The target is the protein component of ribonuclease P from a Chloroflexota bacterium; the chain shown may be one domain of it: MLRPRANAAPRAASDQLEKLARKEDFERVRREGARWRGKYCVLNAARAPAQADEPHGLQTRVGYITTRAIGSAVKRNRARRLLQEAMRHLSDSIAPGWDIVLIAQPSIIAESARMQQVQDDLLWLLNKAHLIRTAPIAK
The binder is a 72-residue minibinder, and its starting sequence is: DPNDEFEAEARELLEEFLIARKNYVSVKRDGKASEEEFEEAKIYLDASMKFLYDIFNIPYKESDFERLLAAL

Modelled complex:
Amino acid sequence: MLRPRANAAPRAASDQLEKLARKEDFERVRREGARWRGKYCVLNAARAPAQADEPHGLQTRVGYITTRAIGSAVKRNRARRLLQEAMRHLSDSIAPGWDIVLIAQPSIIAESARMQQVQDDLLWLLNKAHLIRTAPIAK
Amino acid sequence: DPNDEFEAEARELLEEFLIARKNYVSVKRDGKASEEEFEEAKIYLDASMKFLYDIFNIPYKESDFERLLAAL
């Protein structure tokens, strides 16, 4: 039987990203967010809202949008998976406390983008949006 | 050149708005679209409209989006 143990060191950044799913949160990113356009996606981002009863701190949340300009449902699902996997690979680098919406562009499928190309585009976008975590430096 | 950069950004935002609007209409007319796809289409359209207003420094009100949806 597995024992859930609070004294085990938590896994670092692999659990940092949560799903942004609520309509109100997407609307708030619209109201407060900035926009950056990359080769394979558009990134919208705003600070996550402060919550009076948020006991686990503010984790960065990510929502994904695809449009029919990409193509069929199969192609849209593939585009979404590419973005999700690229963000998972980058999760250690992403600053906490943000709400991010990624909108897949048709080029991600039309140009047969590979995972590394998608990761590079997202990293560039995250840097431009100032969403890359600063490495902690001891005094 | 700041004027050239403004015009390029405005053109990109307009293009994105037109894509979002066409997508919303397509999803709305699709009897098989999920509620999630419908909500995503609305959110994207709303966001694209706001960014277009922002670049022209025009306040974006909830009634502006409601009026757009009623026309579509």

Ribonuclease P is the RNA-containing enzyme that trims the leader from precursor tRNAs, and its protein component works alongside that RNA. Every structure and every outcome below is computed, not measured, so real binding could turn out differently.

The site is rich in positive charge. On the target, Lys23, Arg30, Arg31, Arg68 and Arg80 lie in helices, while Arg35 and Arg37 lie in strands. Between them are less polar places to make contact: Phe26 in a helix, Trp36, Val42, Ile65 and Ile103 in strands, and Thr67 in a loop.

The binder meets this surface mainly with its first two helices. In the starting model, its acidic residues pair with target arginines: Glu16 with Arg35, Asp30 with Arg68, Glu37 with Arg68 and Arg76, and Glu40 with Arg80. Its Ile43 touches Lys23 and Phe26, Tyr44 reaches Ile65, Thr67 and Ile103, and Phe51 lies against Arg35. Asn23 touches Thr67 and hydrogen-bonds to the backbone of Arg68. Each variant below is built on the running best and compared with it. For each one, try to guess the outcome from the substitution before reading on.

## Variant 1: Phe51 to Lys

This substitution, in the binder's second helix, brings a large predicted loss, and the starting design stays the running best. Phe51 had rested against the target's Arg35. With Lys51, the model no longer settles on a reliable placement for the binder, so there are no new contacts to read. A likely reason is charge: lysine replaces a neutral aromatic ring with a positive group beside an already positive surface.

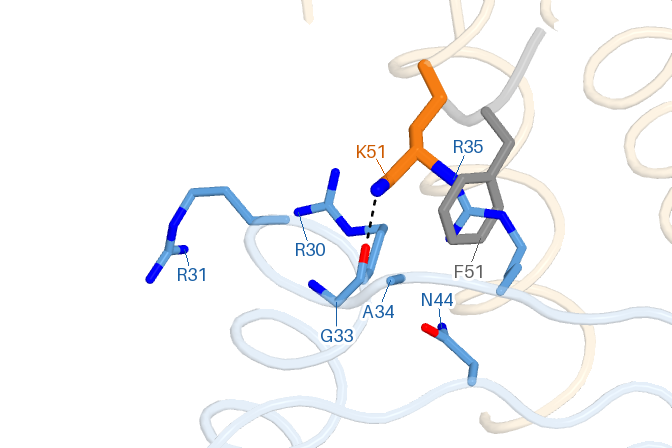
Phe51 to Lys, with the old side chain in gray, the new one in orange and target residues Arg30, Arg31, Gly33, Ala34, Arg35 and Asn44 in blue. Throughout, dashed lines are the polar contacts of just the one model drawn; the text goes by what most predictions agree on, which may be fewer bonds.

## Variant 2: Glu62 to Asp

In the binder's third helix, this substitution gives a predicted gain, and Asp62 is carried forward in the new running best. The negative charge stays and the side chain becomes shorter. Neither Glu62 nor Asp62 holds a lasting contact with the target here, so the contacts do not explain the improvement.

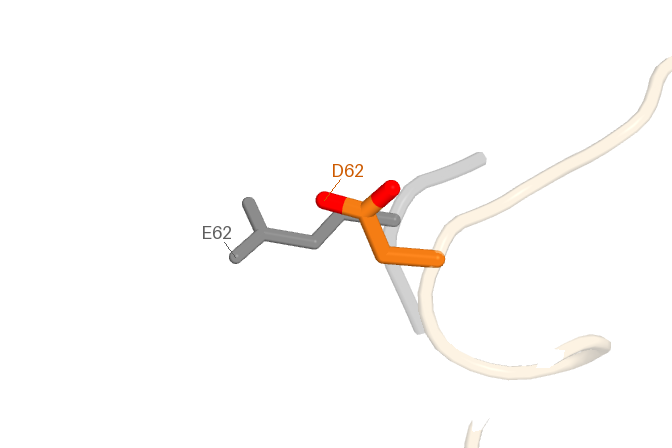
Glu62 to Asp, old side chain gray and new one orange, with no target residue close enough to be drawn.

## Variant 3: Ile43 to Gly

Predicted binding is much weaker with this substitution in the second helix, and the running best is unchanged. Ile43 had been in contact with the target's Phe26. Glycine has no side chain to replace that contact, and the model loses confidence in how the binder sits. The likely cost is the missing hydrophobic group, though glycine also tends to loosen helices, and this variant cannot separate the two effects.

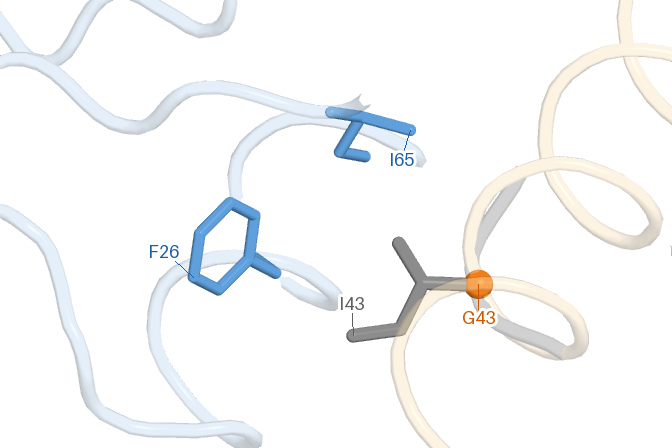
Ile43 to Gly, the variant laid onto the earlier design's pose, with target residues Phe26 and Ile65.

## Variant 4: Asp30 to Glu

Here the variant scores far below the running best, which stays in place. Asp30, in the first helix, had both touched the target's Arg68 and formed a salt bridge with it. Glutamate carries the same charge on a longer side chain, yet the model finds no dependable pose. Since charge is conserved, the added length is the plausible culprit, but without a trusted pose this remains an inference.

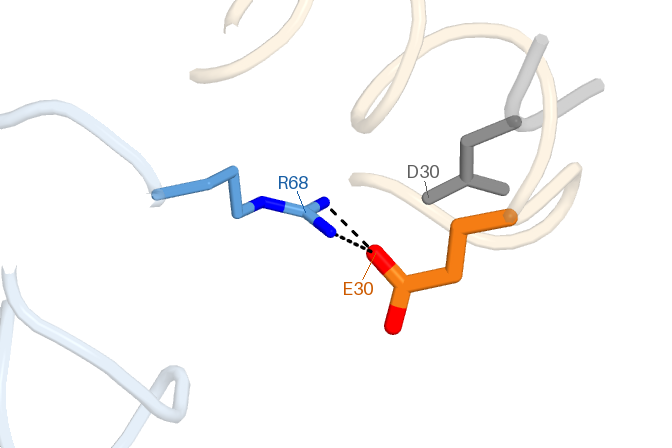
Asp30 to Glu, shown with target residue Arg68.

## Variant 5: Ile19 to Tyr

This one comes out behind in the prediction, so Ile19 stays. In the first helix, Ile19 had made only light contact with the target's Thr67 and Ala69. Tyr19 does more: it touches Thr67, Ala69 and Pro106 and hydrogen-bonds to Thr67. Elsewhere, the binder's Glu39 gains contact with Lys23, while Ser26 loses its hydrogen bond to Arg68. That lost bond may be part of the cost, but the contacts do not fully account for the result. A longer list of contacts is no guarantee of a better rank.

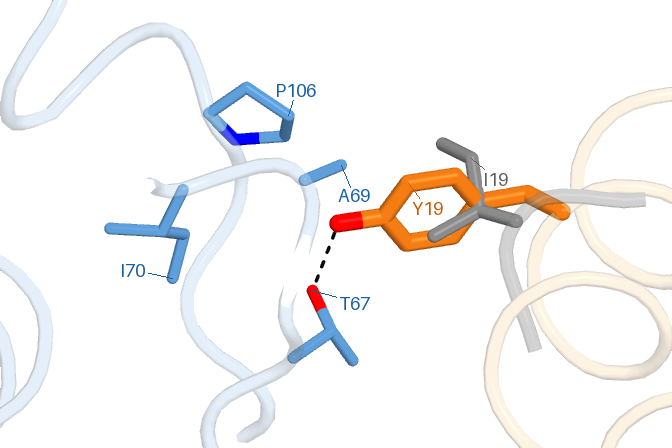
Ile19 to Tyr, with target residues Thr67, Ala69, Ile70 and Pro106.

## Variant 6: Asn23 to Arg

A large predicted loss follows this first-helix substitution, and the running best keeps Asn23. The asparagine had touched the target's Thr67, and its side chain had hydrogen-bonded to the backbone of Arg68. With arginine, the binder has no trustworthy placement. A bigger, positively charged side chain next to Arg68 is a reasonable explanation, since like charges repel.

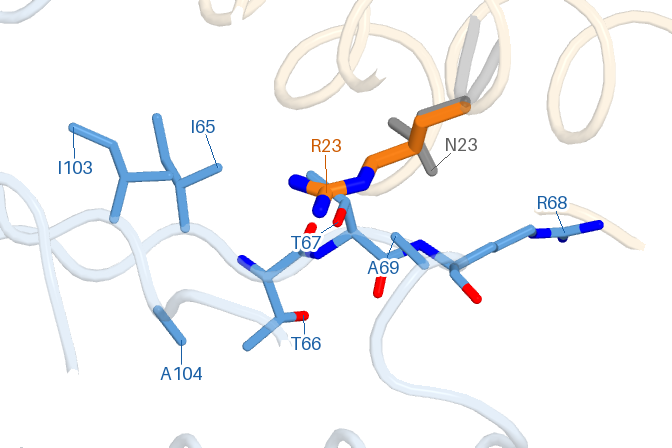
Asn23 to Arg, the variant laid onto the earlier design's pose, with target residues Ile65, Thr66, Thr67, Arg68, Ala69, Ile103 and Ala104.

## Variant 7: Ile43 to Leu

The variant ranks far higher than the running best and replaces it, carrying Leu43 forward alongside Asp62. Ile43 had touched only Phe26; Leu43 reaches Phe26, Arg30 and Ile65 on the target. The whole binder also shifts. Leu13 moves from Arg35 to Arg37, Asn23 gains contact with Ala69 and a hydrogen bond to its backbone, and Glu12 and Glu16 give up their contacts with Arg37 and Arg35 respectively. The wider hydrophobic contact probably helps, but it arrives together with the new pose, so the two cannot be credited separately.

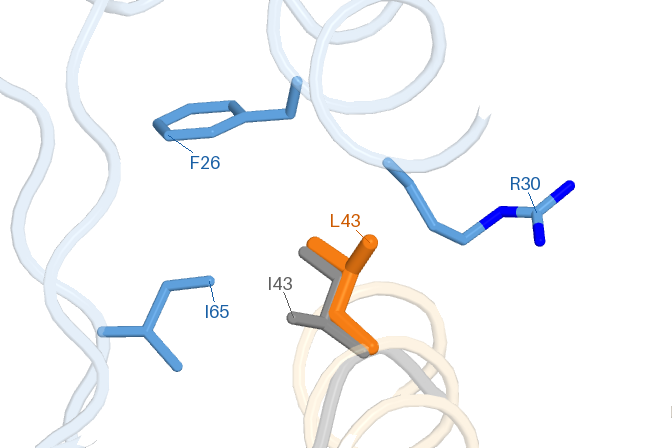
Ile43 to Leu, the old binder laid onto the new pose, with target residues Phe26, Arg30 and Ile65.

## Variant 8: Glu9 to Phe

Predicted binding drops sharply, and the running best holds. Glu9, in the first helix, had only a light contact with the target's Arg37. Phe9 leaves the model without a convincing pose. The substitution removes a negative charge near an arginine, which may hurt, but so slight a contact hardly explains so large a loss.

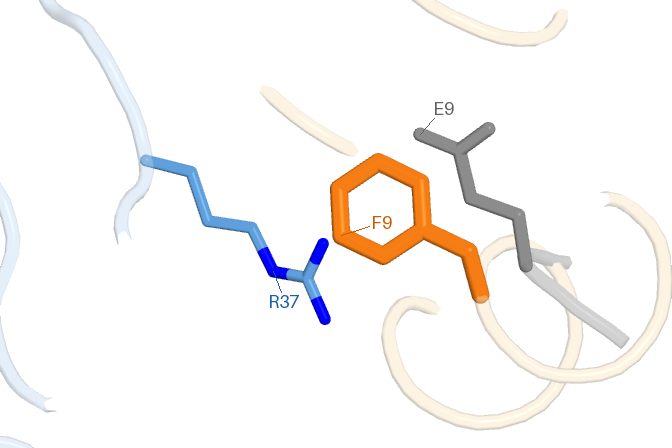
Glu9 to Phe, the variant laid onto the earlier design's pose, with target residue Arg37.

## Variant 9: Phe51 to Trp

Tryptophan at this position ranks lower than phenylalanine, and the running best does not change. In the current pose, Phe51 touches Arg35, Trp36, Arg37 and Val42 of the target. Trp51 keeps Arg35 and Val42, adds Asn44, and loses Trp36 and Arg37. The pose shifts too: Leu13 and Glu16 turn from Arg37 back to Arg35, and Asn23 gives up its hydrogen bond to the backbone of Ala69 while gaining contact with Thr67. Both side chains are aromatic, so the larger size of tryptophan may be what this spot accommodates less well.

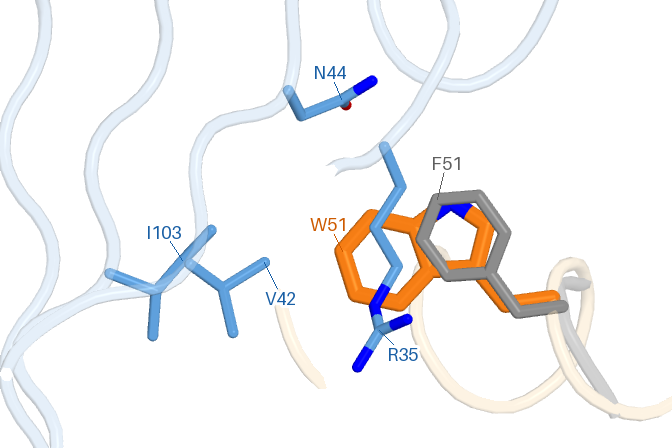
Phe51 to Trp, the old binder laid onto the new pose, with target residues Arg35, Val42, Asn44 and Ile103.

## Variant 10: Glu39 to Met

This second-helix substitution comes out ahead in the prediction, and the new running best carries Met39 with Leu43 and Asp62. Glu39 had touched Lys23 and paired with it in a salt bridge. Met39 gives up the charge pairing, still touches Lys23, and adds Phe26. Elsewhere, Lys50 gains a hydrogen bond to the backbone of Arg30 but sits near the positive charges of Arg30 and Arg35, and Asp46 loses its salt bridge with Arg35. The new hydrophobic contact with Phe26 may outweigh the lost charge pair.

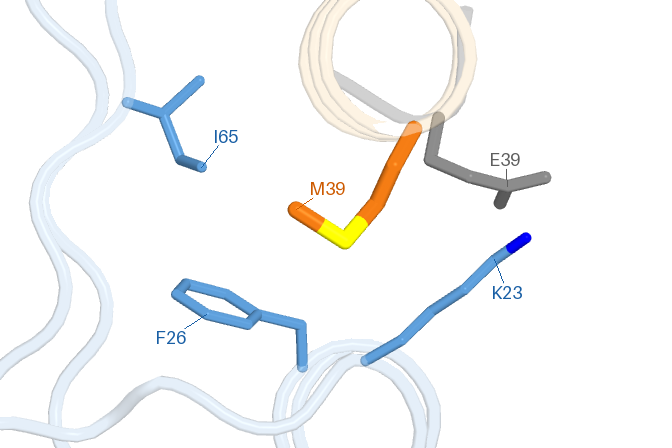
Glu39 to Met, with target residues Lys23, Phe26 and Ile65.

## Variant 11: Leu43 to Met

The prediction hardly separates this variant from the running best, which keeps Leu43. Met43 retains the contacts with the target's Phe26, Arg30 and Ile65 and adds Val101. Both side chains are hydrophobic and similar in size, which fits the near tie; the extra contact brings no clear advantage.

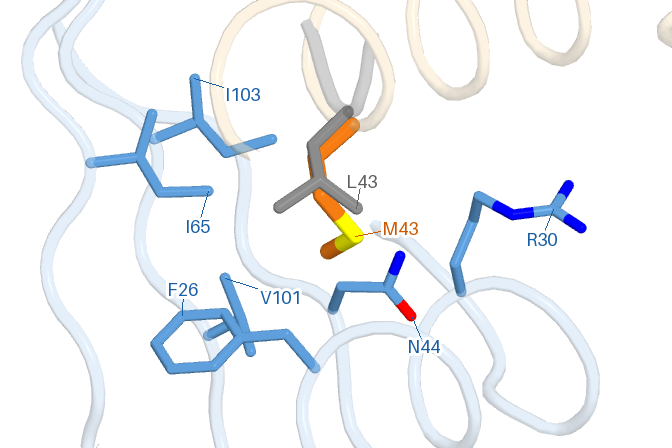
Leu43 to Met, with target residues Phe26, Arg30, Asn44, Ile65, Val101 and Ile103.

## Variant 12: Asn23 to Arg

Tried again on the improved binder, this substitution still scores far below the running best, and Asn23 stays. This time there are contacts to compare. Asn23 had touched Ala69 and hydrogen-bonded to the backbone of Arg68 and Ala69. Arg23 instead lies against Arg68, positive beside positive. Val27 and Asp30 lose their contacts with Arg68, and Lys50 loses its hydrogen bond to the backbone of Arg30, though Asp46 regains a salt bridge with Arg35. Charge repulsion at Arg68 is the likely problem.

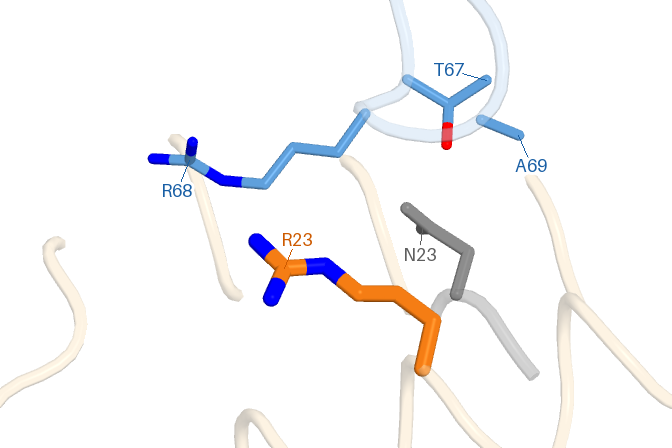
Asn23 to Arg, with target residues Thr67, Arg68 and Ala69.

## Variant 13: Ser26 to Glu

This variant scores level with the running best, which is left as it was. Ser26, in the first helix, has a marginal contact with the target's Arg68, and Glu26 has no more than that. A negative charge near an arginine sounds promising, but no salt bridge appears in the model, which is consistent with the flat result.

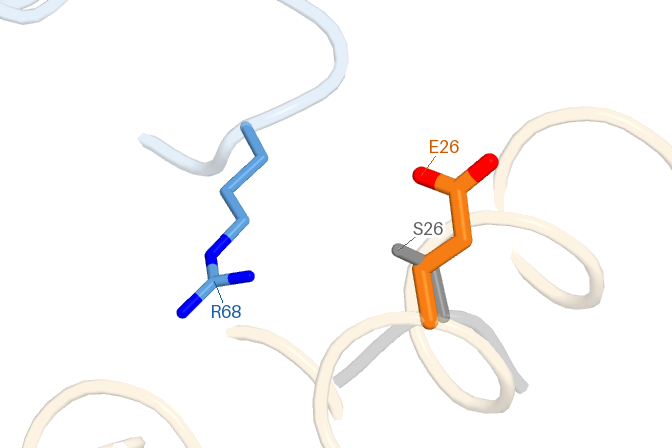
Ser26 to Glu, with target residue Arg68.

## Variant 14: Leu43 to Ile

Returning isoleucine to this position makes no real difference in the prediction, and Leu43 remains. Ile43 now touches Phe26, Arg30 and Ile65, just as Leu43 does. In this later pose the two similar hydrophobic side chains seem interchangeable, so the earlier gain from leucine may owe much to the shift in pose that came with it.

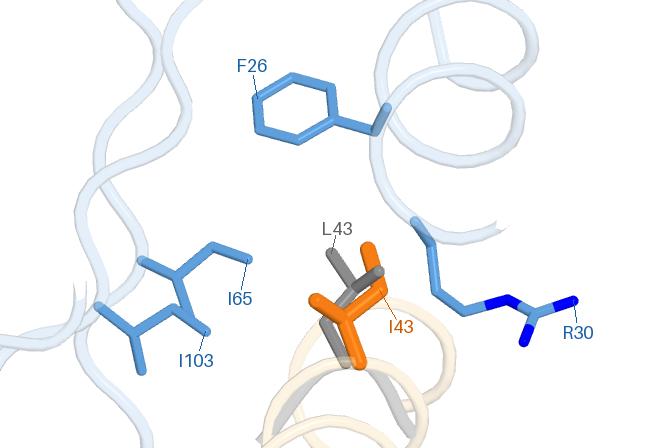
Leu43 to Ile, with target residues Phe26, Arg30, Ile65 and Ile103.

## Variant 15: Glu36 to Gln

Predicted binding is about as strong as before, and the running best keeps Glu36. This second-helix residue has no lasting contact with the target, and Gln36 gains only a faint one with Lys23. Removing a charge that was not engaged would be expected to matter little.

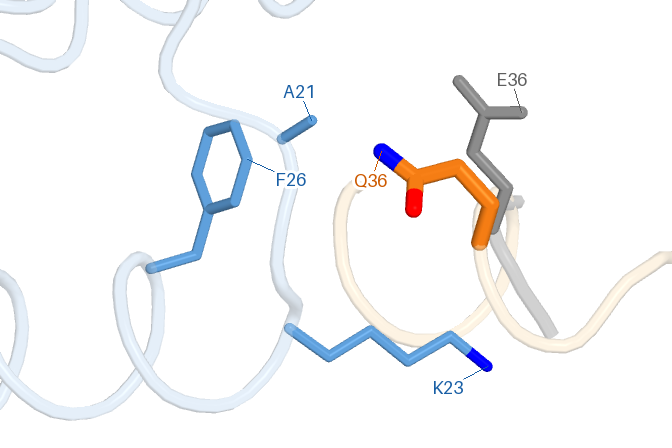
Glu36 to Gln, with target residues Ala21, Lys23 and Phe26.

## Variant 16: Asp62 to Asn

The outcome is again roughly even, so Asp62 stays. In the current pose, Asp62 forms a salt bridge with the target's Arg30; Asn62 exchanges it for a hydrogen bond to the same residue. Glu16 also gains a hydrogen bond to Gln105. One polar interaction with Arg30 replaces another, which may be why little changes.

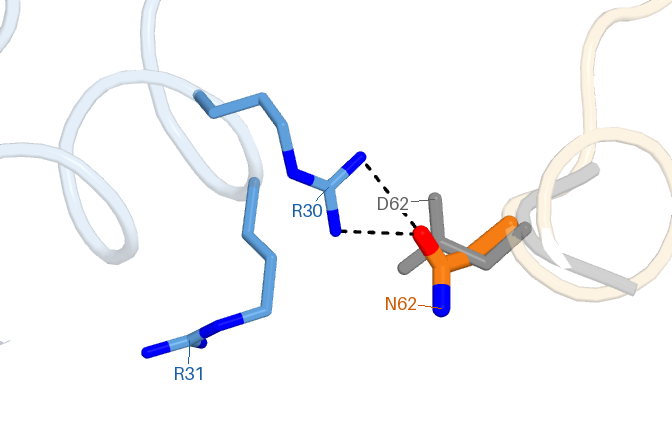
Asp62 to Asn, with target residues Arg30 and Arg31.

## The overall best

The best design carries three substitutions, Glu62 to Asp, Ile43 to Leu and Glu39 to Met, and ranks far above the starting design in the prediction. Its sequence is: DPNDEFEAEARELLEEFLIARKNYVSVKRDGKASEEEFMEAKLYLDASMKFLYDIFNIPYKDSDFERLLAAL

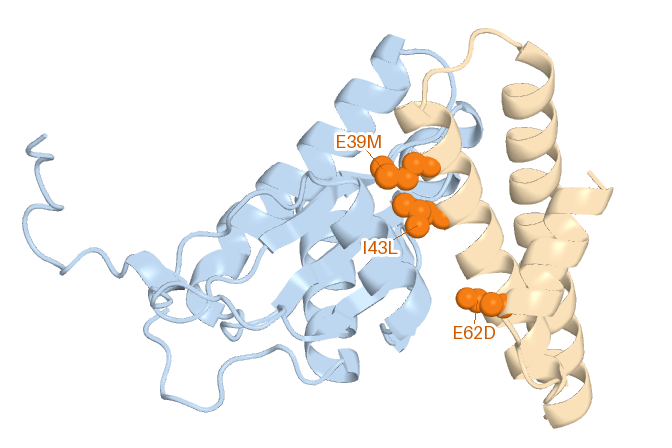
The whole final complex, with the target in pale blue, the binder in pale orange and the side chains that differ from the start as orange spheres.

## What this target wants from a binder

The predictions favor a hydrophobic center within a frame of acidic side chains. At position 43, leucine, isoleucine and methionine perform alike in the later pose, while glycine in the early one is heavily penalized: keep a mid-sized hydrophobic group facing Phe26, Arg30 and Ile65. Position 39 favors methionine over glutamate, also near Phe26. Position 51 favors phenylalanine, with tryptophan behind it and lysine far behind.

Around that center, acids suit the target's arginines, but fit matters as well as charge. Asp30 pairs with Arg68, and the longer glutamate fares much worse. In the final model, Glu12 and Glu16 pair with Arg37, Glu37 with Arg68, Glu40 with Arg80 and Asp46 with Arg30. None of these five was varied, so their importance is inferred from contacts alone. At position 62, aspartate ranks above glutamate in the early pose and level with asparagine later.

Position 23 wants a small, neutral polar side chain that can hydrogen-bond to the backbone near Arg68 and Ala69; arginine fails there in both backgrounds. Keep Ile19 rather than tyrosine and Glu9 rather than phenylalanine, though the reasons are less clear. Positions 26 and 36 tolerate the single changes tried.

Above all, the predictions advise against adding positive charge beside the arginines, removing the hydrophobic group at 43, or judging a substitution by its number of contacts.